An exposed strand edge beside a hydrophobic patch asks two things of a binder: backbone hydrogen bonds in the proper register, and nonpolar side chains that fit without stranding the polar groups around the rim. That is the problem at this site on a SpoIIAA-like protein from Aquimarina.

Target sequence: MGRFYHYKLDYCEIFVLENVLVKQIEEGEIISADHVDELIRIIDKHFKDKPVVYLSNRTFSYSVDPLVYKEASKIKQLIGIGIIVSEEQNVNTAHFEGKFYDRDFNVFRNFDDAMIWSNSLLQKNR

Starting minibinder, 93 residues: RETLYVVDFDEAVIEKVKKKAKERGVSDSSAKVLIAFFVFFLKGDEKGTDESFEKLFKNAGISKDSSMWKVFKAMRDLVKDNDSNIKVVIVDV

Structure prediction before any mutation:
């Protein structure tokens, strides 16, 4: 039996897929450290001590306070962050954000590449 | 406000989706993402039209030319043919 979880929050949607968490943030949001607390709660609930890769699906335009990545670095289960940008003009911003994160970080143009990368990280961090 | 959807798939359905994904060069893990996105639109949306799936993929940033789109369409057809195999439970948290 395969089991999947979908959270609908006021500012985003989150999909929990075994060891991968996919988050899609709504248009016009401003992401701050407070939003990391909600991510921590969901990660703790589903993953406990198991590794997780976080993928951000950036279909919409929103702003991220770069200090959020310092808070994300405190999440022990989180072994990597991948950003999926469907529009080329957003690639440079995503790469710049990666400079604030101290673990594996990458930028992708599609889900297939992001999932392949995620599985590679999970295999190395057994 | 936070709403949690919990979806269980029969293993037979999961294996058929994985087979369709393999035929199109889509990994098992990516096929599971497509199943999860399919659940996103089961909760109250009319399913089974190309129009509804185009809306799903536009919102998810998945192009109509991608292998993931093709796997999703095949998965939709498998689900229609296997009427007993998907359970969706809504849990308020």

All structures and binding effects here come from a model's predictions, not from measurement. At the start, the binder's first strand pairs with the target backbone from Gly2 to Lys8, while its second helix covers target Phe4, Phe15, Leu17 and Phe111. Edits are always to the binder, and each mutant is built on and compared with the baseline, the best design so far.

The mutant E2N, Y5H, I35L, S67A scores far above the start and becomes the baseline. In the binder's opening loop, Asn2 trades glutamate's salt bridge with target Arg41 for a hydrogen bond to the target's Asp10 backbone, a plausible job for a short amide. Binder His5 keeps its strand pairing, Leu35 still meets target Phe4, and Ala67 has no lasting contact. The credit cannot be divided among them.

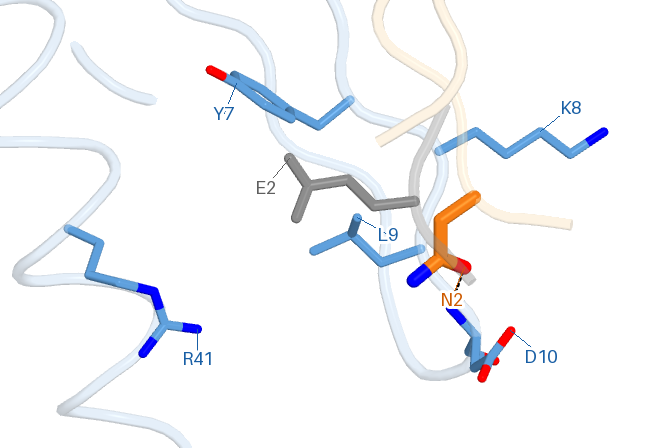
E2N near target Leu9, Asp10 and Arg41, with the old side chain gray, the new one orange and target residues blue. Each close-up shows one of several predicted models, with close polar atoms joined by dashes; only those that persist from model to model count as bonds in the text.

With L4F and E11D, predicted affinity is lower. The ring at strand position 4 keeps target Tyr5 and Tyr7 and reaches His46, while Asp11 in the binder's first helix hydrogen bonds to the backbone of target Met1 and Gly2. Packing against target Arg3 and Glu18 is reduced elsewhere, which may offset those gains.

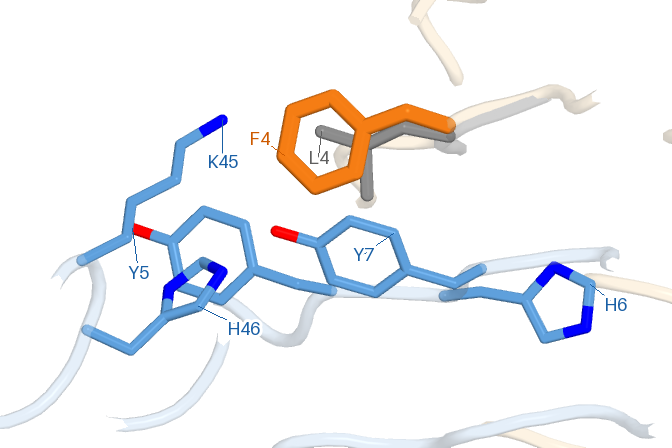
L4F beside target Tyr5, Tyr7 and His46.

N2T, S27A and K58R together come out far behind in the prediction. Binder Thr2 loses the bond to the target's Asp10 backbone. Loop residue Ser27 hydrogen bonds to target Asp112 and rests against Ile116, and alanine does neither. Binder position 58 only grazes the target either way, so the lost polar anchors are the likelier cause.

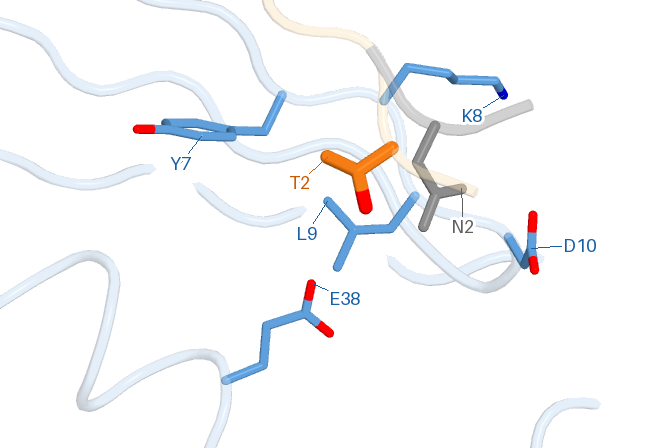
N2T with target Tyr7, Leu9 and Asp10.

The combination H5Y, F40L, G61R is expected to hurt. Binder Tyr5 regains packing on target His6, but Leu40 in the second helix hardly reaches that residue, unlike the phenylalanine it replaces. Loop Arg61 exchanges a backbone bond to target Thr59 for bonds to target Arg58 and Ser86. Binder Phe9 and Ser27 also lose contacts, so the cost may be spread out.

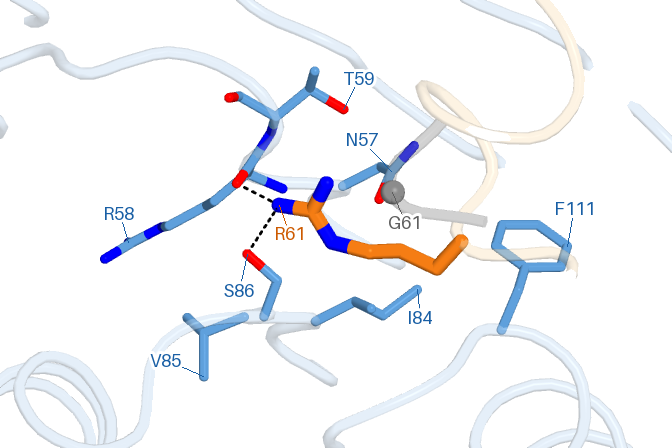
G61R among target Arg58, Thr59 and Ser86.

S30G with F37M scores level with the baseline, and neither edit is kept. Glycine gives up the serine's hydrogen bond to target Asp112, while methionine covers target Phe15 and Phe111 as the ring does. Helix position 37 apparently need not be aromatic, although opposing effects could be cancelling.

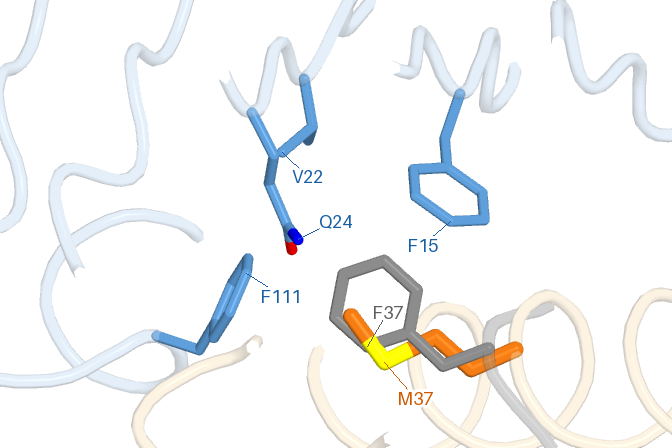
F37M facing target Phe15 and Phe111.

Predicted affinity is lower for D8E, F37L and G61R. Binder Glu8 preserves the salt bridge to target Arg3, and Arg61 forms one with target Glu87. However, Leu37 and Ile62 of the binder both lose target Phe111, and backbone bonds to target Asn57 and Thr59 disappear. A new charge pair may be poor compensation for that.

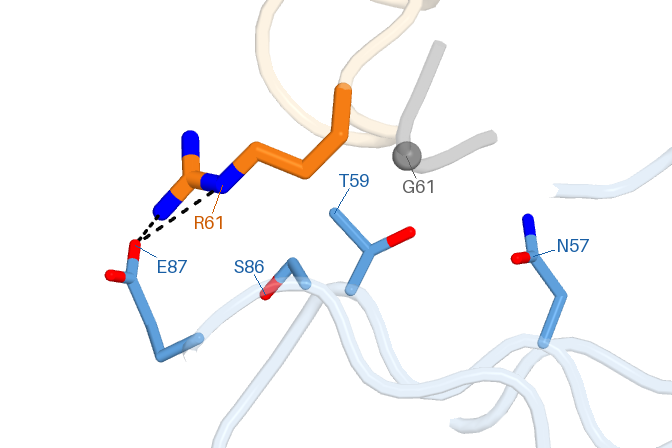
G61R with target Asn57, Thr59, Ser86 and Glu87.

R1Y plus D8K scores below the baseline. The tyrosine at the binder's tip gains contact with target Asp10. On the strand, lysine replaces the salt bridge to target Arg3 with two neighbouring positive charges, and their repulsion is the simplest explanation.

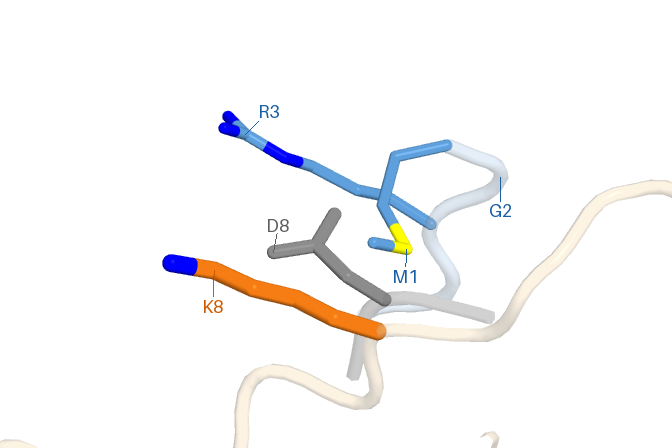
D8K beside target Met1, Gly2 and Arg3.

V33L, F37M and F40V, all on the second helix, come out far ahead in the prediction and form the new baseline. Phenylalanine at 40 contacts only target His6, whereas the smaller valine meets Phe4, His6 and Phe15. Binder Leu33 keeps target Leu17 and Phe111 but leaves Met115, and binder Met37 keeps only target Phe15. Removing two rigid rings may let the helix seat better, though no single edit is isolated.

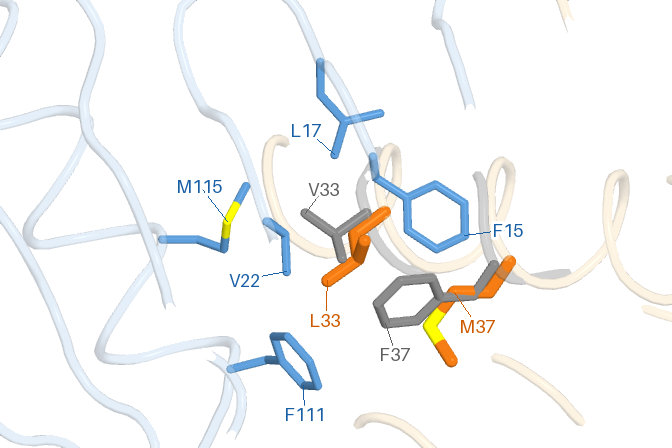
V33L and F37M against target Phe15, Leu17, Phe111 and Met115.

The mutant R1H, N2D, L4A, L33H has far lower predicted affinity. Binder His1 makes no stable contact, and Asp2 gains a salt bridge to target Arg41 but sits near the like charge of Glu38. Binder Ala4 loses target Tyr5, and the strand unpairs from target Gly2 and Lys8. Histidine at 33 touches more of the hydrophobic patch, but probably pays for burying its polar nitrogens.

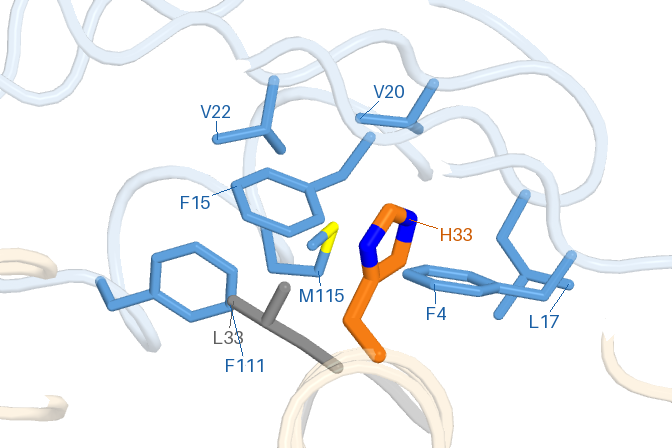
L33H among target Leu17, Val20, Val22, Phe111 and Met115.

N2M and S27K are expected to hurt as a pair. Binder Met2 lies against target Tyr7 and Leu9 but drops the bond to the Asp10 backbone. Binder Lys27 retains the backbone bond to target Asp112 while losing the one from serine's hydroxyl, and no salt bridge replaces it. Both loops seem to prefer a short hydrogen-bonding side chain.

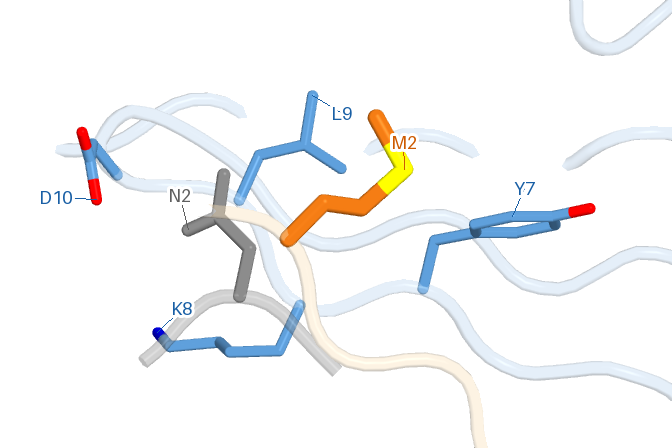
N2M near target Tyr7, Leu9 and Asp10.

T3Q, L33W, N59Y and G61H leave the prediction about unchanged, so the baseline stays. Binder Gln3 keeps the strand pairing, and Trp33 spreads across the hydrophobic patch. Tyrosine at 59, in the third helix, hydrogen bonds to target Glu13, and histidine at 61 to target Asn57 and Ser86. Meanwhile binder Phe9 loses its packing on target Gly2, Arg3 and Phe4, so gains in one area may be paid for in another.

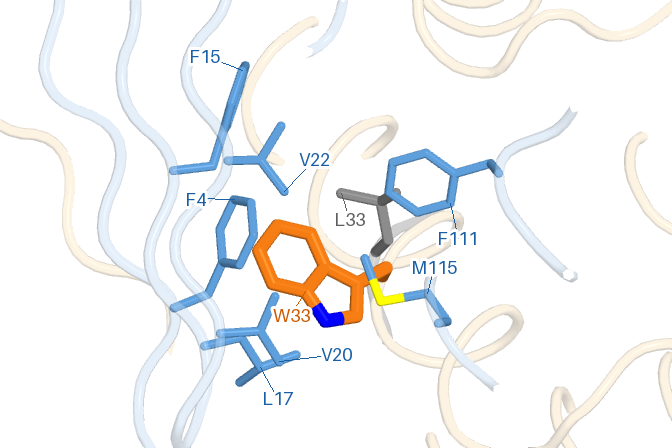
L33W with target Phe4, Phe15, Leu17 and Phe111.

T3V with A36V scores above the baseline, and both edits are carried forward. Valine at helix position 36 adds target Leu17 to the Phe4 and Phe15 that alanine already touches, plausibly filling a small gap. Binder Val3 keeps the backbone pairing with target Lys8, and valine generally suits a strand. Either edit could be responsible.

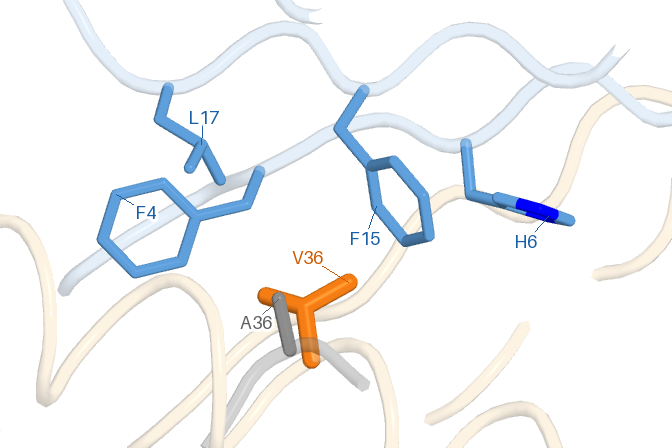
A36V facing target Phe4, Phe15 and Leu17.

Predicted affinity is far lower with I14L, M37F and V40F. In the binder's first helix, Ile14 rests on target Gly2 and Phe4, and leucine loses both. The ring at 37 regains target Phe111, while the one at 40 touches only target His6, as valine does in this baseline. Binder Lys32 and Leu33 lose target Phe4 and Phe15 respectively, consistent with bulky rings shifting the helix.

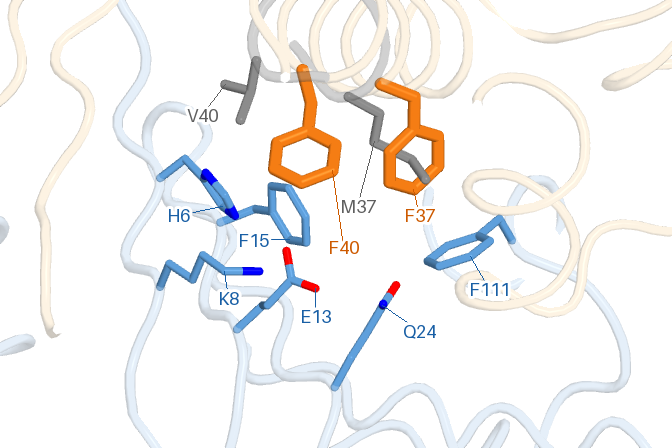
M37F and V40F beside target His6, Phe15 and Phe111.

L4Y, N59Q and I62L score far below the baseline. Binder Tyr4 adds target His46, Gln59 keeps its backbone bonds but leaves target Phe60, and loop Leu62 still meets target Phe111. Binder Ile14 and Val36 lose target Gly2 and Leu17 respectively. These modest changes do not readily explain so large a drop.

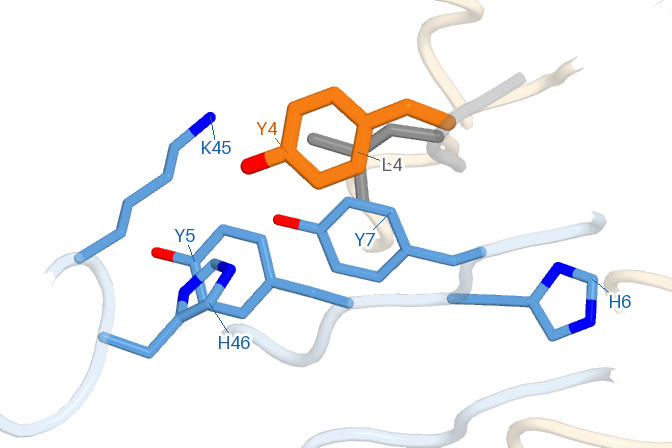
L4Y near target Tyr5, Tyr7 and His46.

M68D and K73L, in the fourth helix, come out behind in the prediction. Binder Met68 packs against target Phe111, whereas aspartate only brushes that ring and target Asp112. Since position 73 has no stable contact in either form, the likely cost is putting a carboxylate near an aromatic ring and another acid.

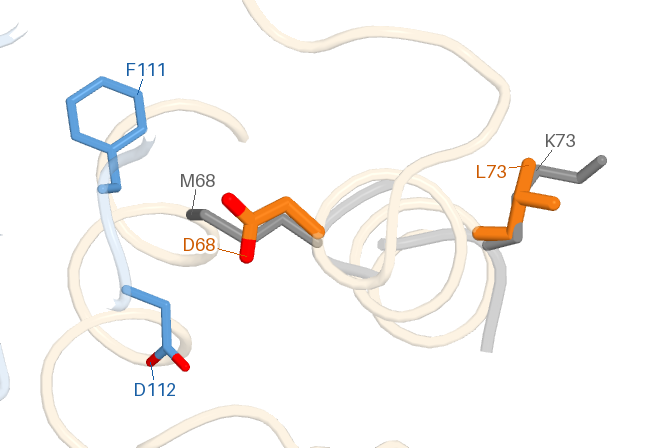
M68D and K73L with target Phe111 and Asp112.

The mutant V3N, L4V, V40L is expected to hurt considerably. Binder Asn3 still pairs with target Lys8, although asparagine is generally a poor strand former. The shorter Val4 loses target Tyr5. Leucine at 40 keeps target His6, but binder Val36 comes off target Leu17 and binder Ile14 off target Gly2, so both strand and helices may fit less well.

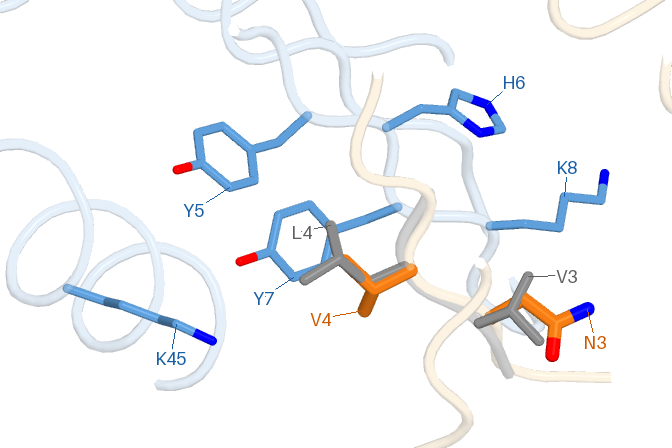
L4V and V3N along target Tyr5, Tyr7 and Lys8.

The best design overall carries E2N, T3V, Y5H, V33L, I35L, A36V, F37M, F40V and S67A. It scores far above the start, and its interface is predicted with confidence.

Final sequence: RNVLHVVDFDEAVIEKVKKKAKERGVSDSSAKLLLVMFVVFLKGDEKGTDESFEKLFKNAGISKDSAMWKVFKAMRDLVKDNDSNIKVVIVDV

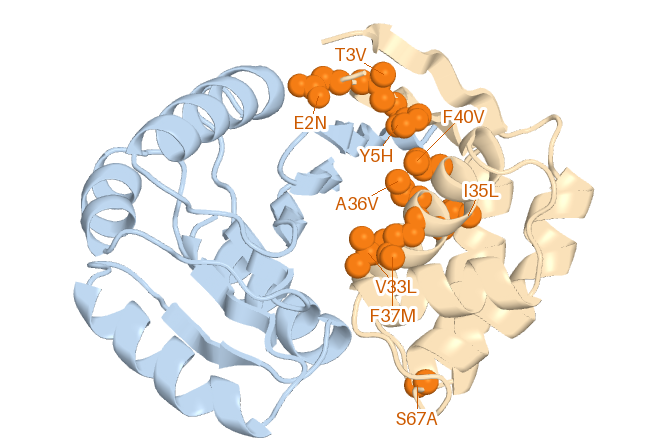
The final complex, with the target pale blue, the binder pale orange and side chains that differ from the start as orange spheres.

What the predictions favor is, first, a binder strand whose residues 3, 5, 7 and 9 pair with the backbone of target Lys8, His6, Phe4 and Gly2. Along it, they favor leucine at 4 against target Tyr5 and Tyr7, and aspartate at 8 opposite target Arg3. Every mutant with a larger or smaller residue at 4 scores lower, though always alongside other edits.

Over the hydrophobic patch, they favor moderate nonpolar side chains: binder Leu33, Val36, Met37 and Val40, supported by Ile14 on target Phe4 and by Ile62 and Met68 on target Phe111. Tryptophan at 33 appears tolerated in one combination. At the rim they favor short polar residues, with binder Asn2 bonding to the target's Asp10 backbone and binder Ser27 to target Asp112.

The predictions disfavor designs with phenylalanine at both 37 and 40, histidine at 33, aspartate at 68, lysine at 8 or arginine at 61. These preferences are inferred from grouped edits, but one pattern recurs: a side chain that touches more of the target does not by itself mean higher predicted affinity, so check what the rest of the interface gives up.